# Swapping residues in an antibody Fv against ribosomal protein uL24

The target is the bacterial large ribosomal subunit protein uL24: MKKIRKGDKVKVIAGNDRGREGDVMRVYPNIERIIVKGVGIITRHQRPTQRQREGGIIEREGTIPLSNVLLICPECDRPTRVGFTVLETGEKLRLCKQCGQSFD

The starting Fv, numbered sequentially along each chain: VH: QVQLVQSGAEVKKPGASVKVSCKASGYTFTDYNIHWVRQAPGQGLEWMGWISTYSGNPNYAQKFQGRVTMTRDTSISTAYMELSRLRSDDTAVYYCARRQNFGETPGFLGLAYWGQGTLVTVSS VL: DIQMTQSPSSLSASVGDRVTITCRASQSIKGGLNWYQQKPGKAPKLLIYAASSLQSGVPSRFSGSGSGTDFTLTISSLQPEDFATYYCQQDFDRTRTFGQGTKVEIK

The two are predicted to dock like this:
């Protein structure tokens, strides 16, 4: 079970975007990197395509290290490390180490 | 010893607003959300929402969206709930509440600490 | 919002009776269910959290069970001080929906 998932809100705690917050758009667990909306913006020259006839310079989110973020707890809004709670069914839920709330 | 002490009873006319305060003591105020729950005479408990005392961001029950404003002042450890455009069916006792201490048992946690309640009466 | 439905709405029972109150959620809340007791003129008191965990200071005659959508509060031997209204509450998602309450009257 992964600590940070697509759709989570995170706070950047290190790197050029330190202090920024955003929603996780994608997680690359094998290289331990993520894409966070509005964070790690890079510029790229884009060639014209069938769907985008005007090429040019675009900005989009690049990847940042997973270690550079903390989850923002959906209950208490605090940046937190994530633990796990095991239900009697054997299922795991994530656990906010700041406020003790379990969440999916 | 966690305490939540609420402001006194209020009488309001329809169309007015009311703002109830909840002063917390005995713990670090910004560590726990404050929930607001109301109870009309002879009726059940109705959850209105919570406010993060850390961030100031509220989360409102859908029924109250657009009429309720929850705020807090961290310098005096006080949460506020304001309900606008009052109707006679808003007559109720309004409670603030806080969750159990975290770290005792992992998992889901309930509202263990409650204010004494504030009666708001809406009548012409 | 997740809807919580309690049954029965009220009941009368004698001291010593086994009392069972049920609570059903409109969708799975797994084990995110709390039970409260409320006496007239008082704030609610937390009895059971996480479906089955007994809050400190609550007598052992109170117990909770269930998971998913169906939950039960049991009082194994009703006492005179158990005259009260009981509420379930889900805390699975970011809302905290209460059931409508069950009034327990002592015969």

Every structure and binding change described here is a computer prediction, not a measurement.

## Mutant 1: VH S55G and VL K30G

After VH S55G and VL K30G, the predicted affinity for the target is lower. In the starting design, VH S55 hydrogen-bonds to and rests against target D77, while VL K30 lies on target L87 and L93. Glycine has no side chain to do either job. The mutant has no reliable modelled pose, and either swap could be responsible.

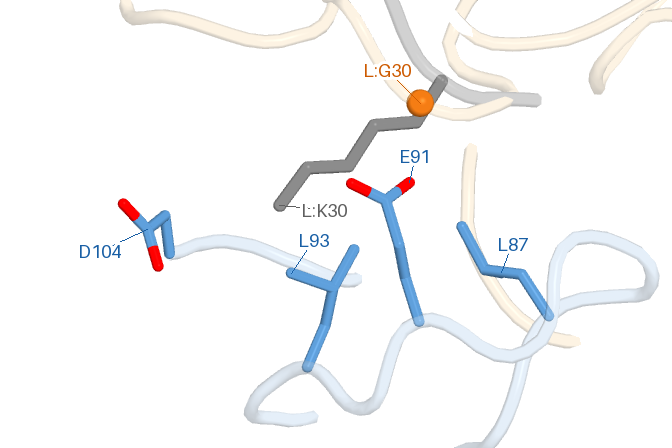
VL K30G near target L87, E91 and L93, with the old side chain in gray, the new one in orange and target residues in blue. In every panel, a dashed line is a polar contact in that particular model; the discussion ignores those that don't recur across predictions.

## Mutant 2: VH N57Q

Predicted affinity after VH N57Q stands about level with that of the best design so far. Asparagine hydrogen-bonds to target D77, whereas the longer glutamine only grazes it. Elsewhere, VH F108 gains contact with target L87, and VL S52 forms a hydrogen bond to target E88. Either the lost bond matters little or these gains offset it. The starting design stays.

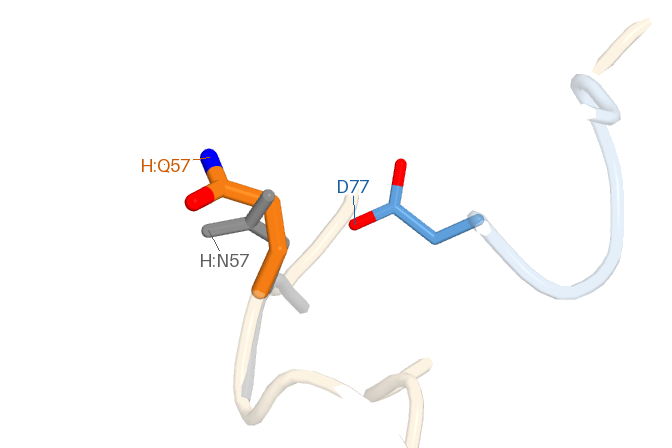
VH N57Q beside target D77.

## Mutant 3: VH N57T and VH G107N

Together, VH N57T and VH G107N probably leave the binder holding the target less tightly. The swaps alter the amide that bonds to target D77 and a CDR-H3 glycine whose backbone bonds to target S102. No dependable pose emerges to show what becomes of either contact, so the swaps are dropped together.

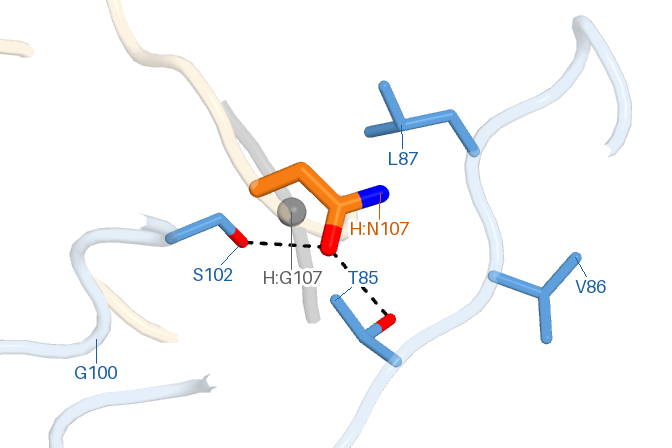
VH G107N among target T85, L87, G100 and S102.

## Mutant 4: VH S55T, VH F108I and VH L109I

The binder bearing VH S55T, F108I and L109I is predicted to underperform the best design so far. Beforehand, VH S55 bonds to target D77, VH F108 sits against target L93, and VH L109 brushes target C99 and G100. All three replacements branch close to the backbone, which may be awkward in these loops, but the pose is too uncertain to check.

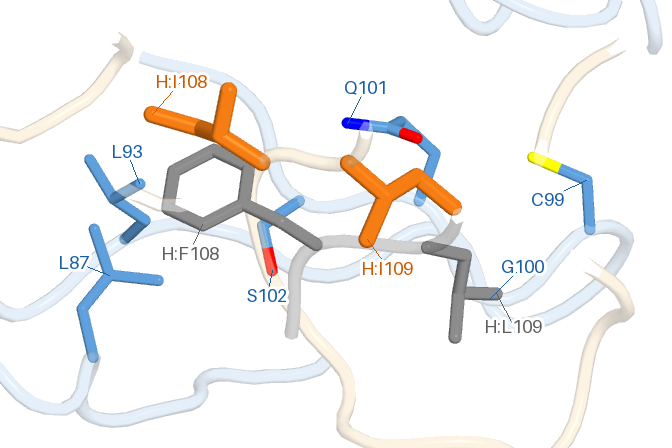
VH F108I and L109I near target L93, C99, G100 and Q101.

## Mutant 5: VH R99K

After VH R99K, the computed affinity is lower. This CDR-H3 arginine makes only light contact with target E75, C99, G100 and Q101, and the lysine version cannot be placed with confidence. Such faint contacts do not explain the loss. Since the charge is unchanged, arginine's reach or its broader hydrogen-bonding group may be what counts.

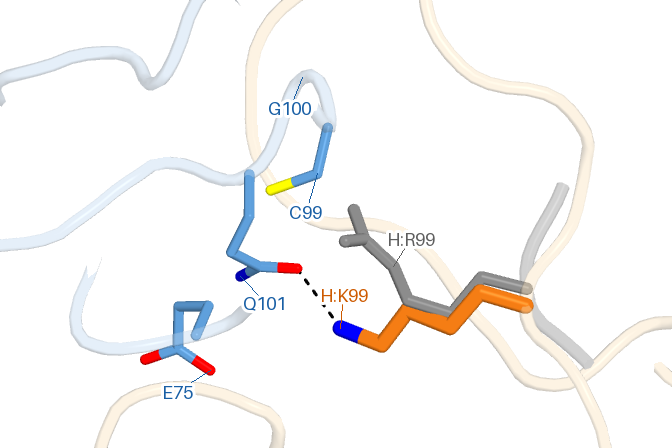
VH R99K near target E75, C99, G100 and Q101.

## Mutant 6: VH G107E

Predicted affinity after VH G107E stands far below that of the best design so far. The glycine approaches closely enough for its backbone to hydrogen-bond to target S102. Glutamate adds bulk and charge at that spot, and no convincing pose results. The loop may need glycine's small size or its unusual backbone freedom.

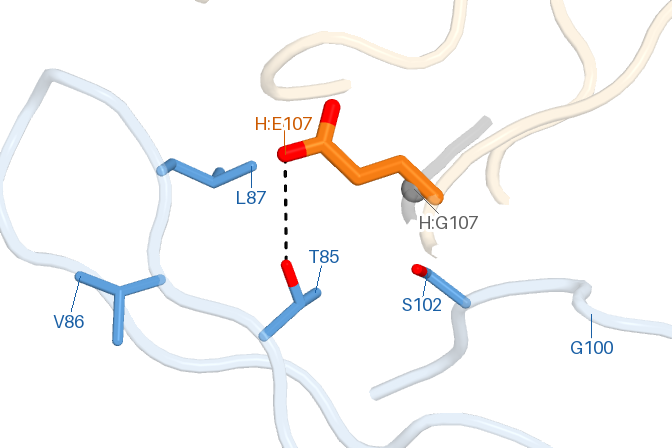
VH G107E among target T85, L87, G100 and S102.

## Mutant 7: VH G107N

On its own, VH G107N probably leaves the binder holding the target far less tightly. Again, a model with a backbone bond to target S102 gives way to an uncertain one. Asparagine is neutral, so charge alone is unlikely to explain the trouble at this position. This swap could also account for the loss in mutant 3.

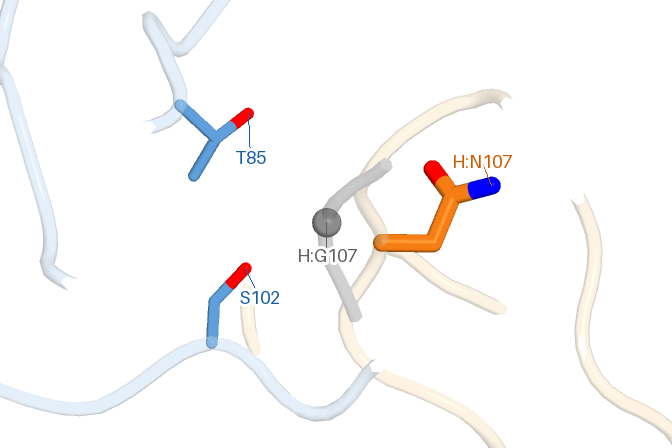
VH G107N beside target T85 and S102.

## Mutant 8: VH L109F

The binder bearing VH L109F is predicted to outperform the best design so far. Where leucine only skims target C99 and G100, phenylalanine settles against target G100 and Q101. A flat ring plausibly suits the backbone that a glycine leaves exposed.

Nearby, VH G107 gains a backbone-to-backbone bond with target G100, and VL D91 adds a hydrogen bond to target Q101. The gain comes despite VH S52 losing its bond to the backbone of target C76, and VL D91 now lying near the similarly charged target E75. VH L109F is carried forward.

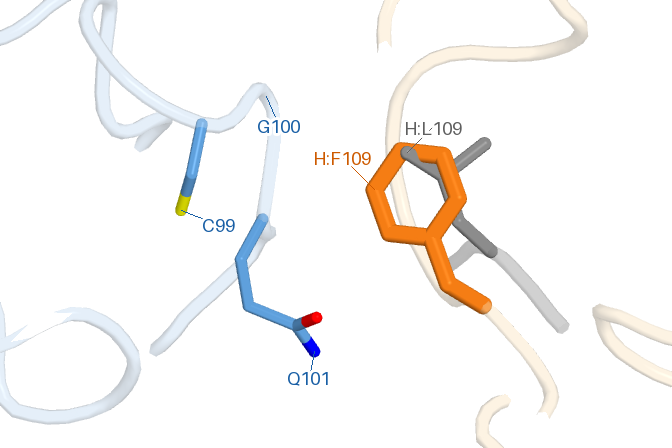
VH L109F beside target C99, G100 and Q101.

## Mutant 9: VH S52H

After VH S52H, the predicted affinity is much lower. In the best design so far, this CDR-H2 serine sits at the edge of contact with target C76 and D77. The histidine version has no trustworthy pose. A likely reading is that the space fits a hydroxyl group but not a ring.

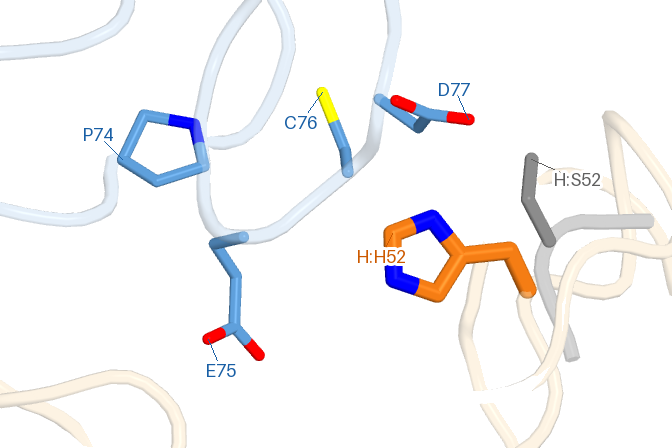
VH S52H near target E75, C76 and D77.

## Mutant 10: VH F102S and VH F109L

Computed affinity after VH F102S and F109L stands below that of the best design so far. At VH 102, a ring lying on target C99 and G100 is traded for a hydrogen bond to the backbone of target C99. At VH 109, leucine keeps contact with target Q101 but gives up target G100.

VH G107 also loses its bond to target G100, and VL K30 loses both its contact with target L87 and a salt bridge to target E91. VL F92 picks up target D104. The new contacts apparently do not repay these losses, though the two swaps cannot be separated here.

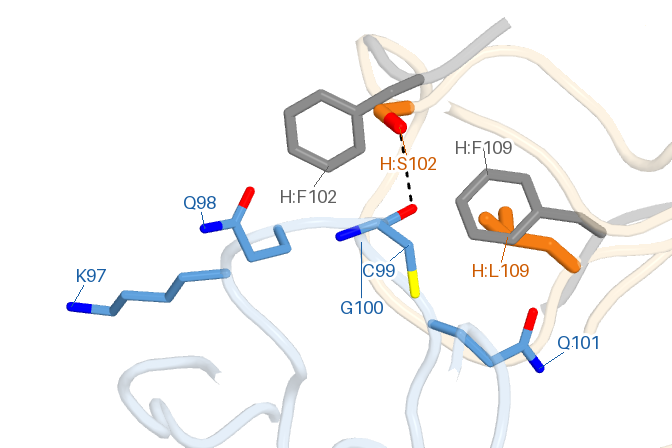
VH F102S and F109L around target C99, G100 and Q101.

## Mutant 11: VH F108G and VL D91N

VH F108G with VL D91N probably leaves the binder holding the target much less tightly. The first swap removes a ring resting on target S102. The second neutralizes an aspartate that bonds to target Q101 but lies near the negative target E75. Any relief from that repulsion seems to be outweighed, and the model offers no firm pose to show how.

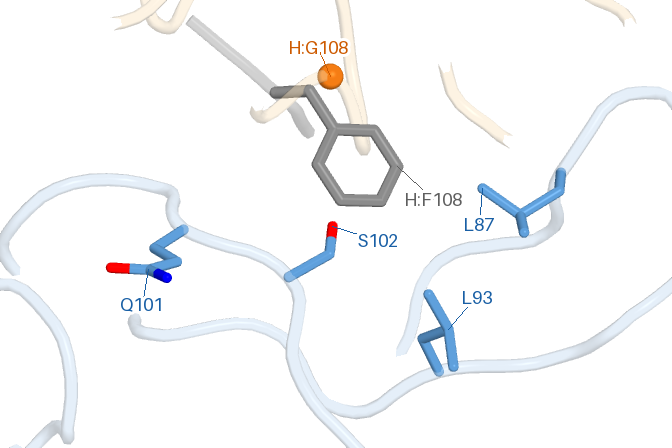
VH F108G near target L93, Q101 and S102.

## Mutant 12: VH P106M and VL D93S

The binder bearing VH P106M and VL D93S is predicted to outperform the best design so far. Proline hardly reaches target L95 and G100, while the longer, flexible methionine makes a hydrophobic contact with that leucine. VL D93 lies at the fringe of target E75, and the serine replacing it makes no lasting contact.

VL D91 is also no longer close to target E75, and VH Y54 gains contact with target D77 while leaving target P79. Better packing and less charge repulsion could both contribute. Both swaps are carried forward.

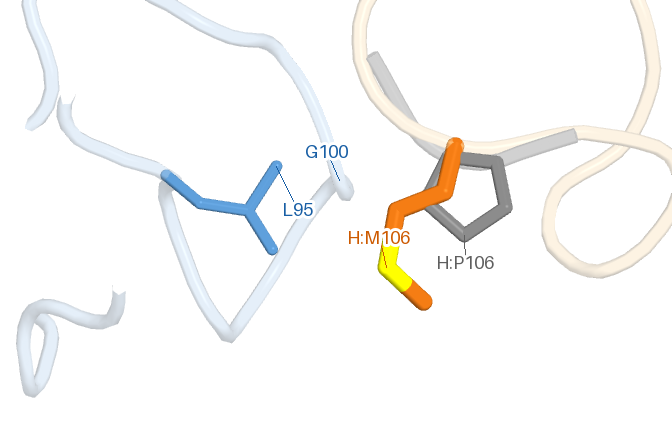
VH P106M beside target L95 and G100.

## Mutant 13: VH S55T and VH N57K

After VH S55T and N57K, the predicted affinity is lower. Threonine preserves serine's hydrogen bond and packing with target D77. Lysine gives up asparagine's bond to that residue and brings a positive charge near target K9. VH Y54 also loses contact with target D77, while VH F102 gains target Q98. A looser hold on the aspartate may explain the decline.

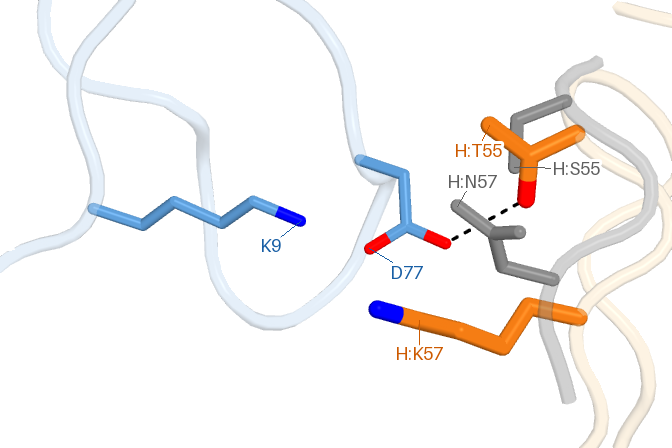
VH N57K and S55T near target K9 and D77.

## Mutant 14: VH W50D, VH N57K and VH T105P

Predicted affinity after VH W50D, N57K and T105P stands above that of the best design so far. The new contacts alone hardly explain this. VH D50 replaces a tryptophan resting on target E75 with a like charge. VH K57 is again near target K9, although it now leans on target D77. VH P105 just grazes target T85, where threonine had no stable contact.

The neighbors offer a clue. VL R94 gains packing and a salt bridge with target E75, and VH S52 recovers its bond to the backbone of target C76, though VH R99 stops packing against target C99. Removing the bulky tryptophan may let the binder seat differently. All three swaps are carried forward, with none individually credited.

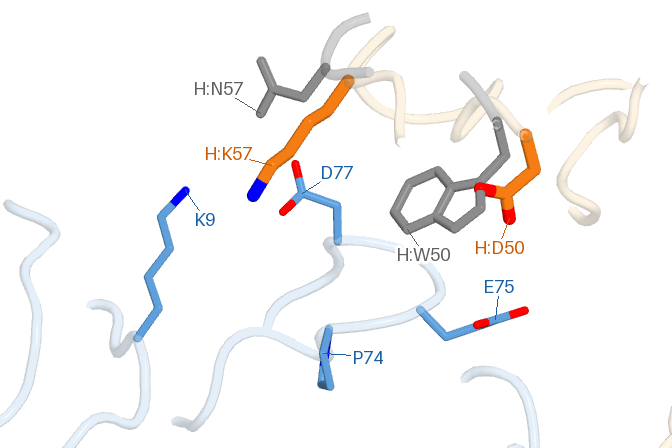
VH N57K and W50D near target K9, E75 and D77.

## Mutant 15: VH D50W, VL K30G and VL F92L

VH D50W, VL K30G and VL F92L probably leave the binder holding the target far less tightly. Tryptophan returns to target E75, and VL R94 no longer packs there. VH S52 loses its bond to target C76, and VH K57 its packing on target D77.

VL G30 keeps only a trace of contact with target L87, giving up lysine's hold on target L87 and L93 and its salt bridge to target E91. VL L92 does settle on target L93, which phenylalanine only brushed. The damage could come from either chain.

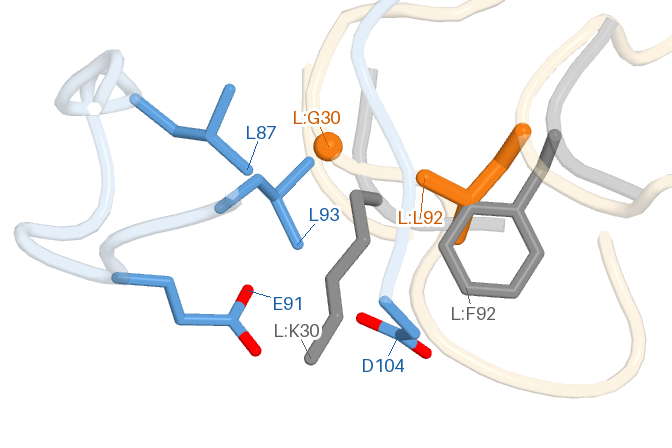
VL K30G and F92L near target L87, E91, L93 and D104.

## The final design

Mutant 14 is the overall best and is predicted to bind far better than the start. It carries VH W50D, N57K, T105P, P106M and L109F, plus VL D93S.

Its sequence is: VH: QVQLVQSGAEVKKPGASVKVSCKASGYTFTDYNIHWVRQAPGQGLEWMGDISTYSGKPNYAQKFQGRVTMTRDTSISTAYMELSRLRSDDTAVYYCARRQNFGEPMGFFGLAYWGQGTLVTVSS VL: DIQMTQSPSSLSASVGDRVTITCRASQSIKGGLNWYQQKPGKAPKLLIYAASSLQSGVPSRFSGSGSGTDFTLTISSLQPEDFATYYCQQDFSRTRTFGQGTKVEIK

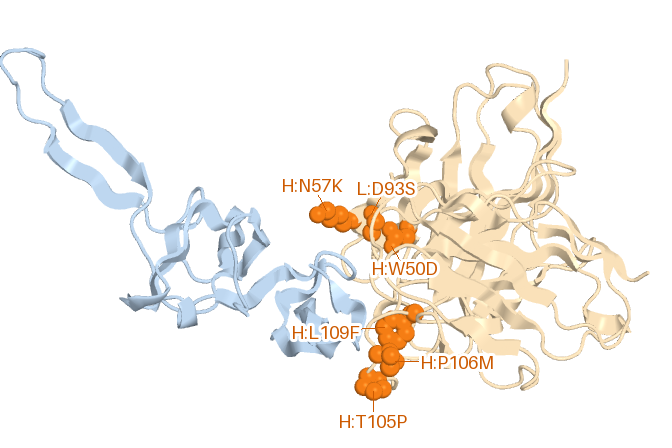
The final complex, with the target in pale blue, the binder in pale orange and side chains that differ from the start as orange spheres.

## What this target wants from a binder

Along target C99 to S102, the predictions favor aromatic rings around a glycine. VH F102, F108 and F109 supply the packing, and VH G107 bonds through its backbone. Phenylalanine at VH 109 is the one gain traced to a single swap. VL D91 bonds to target Q101, and VH 99 does better as arginine than as lysine.

Along target P74 to R78, they favor complementary charges and small hydrogen-bonding residues. VL R94 and R96 pair with target E75, and VH D31 with target R78. VH N33 and S52 bond to the target's backbone, while VH S55 and Y54 hold target D77. VH 57 is more forgiving, accepting glutamine and, in one combination, lysine.

At target L87, E91 and L93, the favored design keeps VL K30, whose long chain covers the leucines while its charge meets the glutamate. Methionine at VH 106 and the loss of tryptophan at VH 50 also look helpful, but only on evidence from combined swaps.

The predictions argue most clearly against adding a side chain at VH 107 or a bulky one at VH 52. Removing VL K30 or the CDR-H3 rings also looks risky, although those changes were only tried alongside others.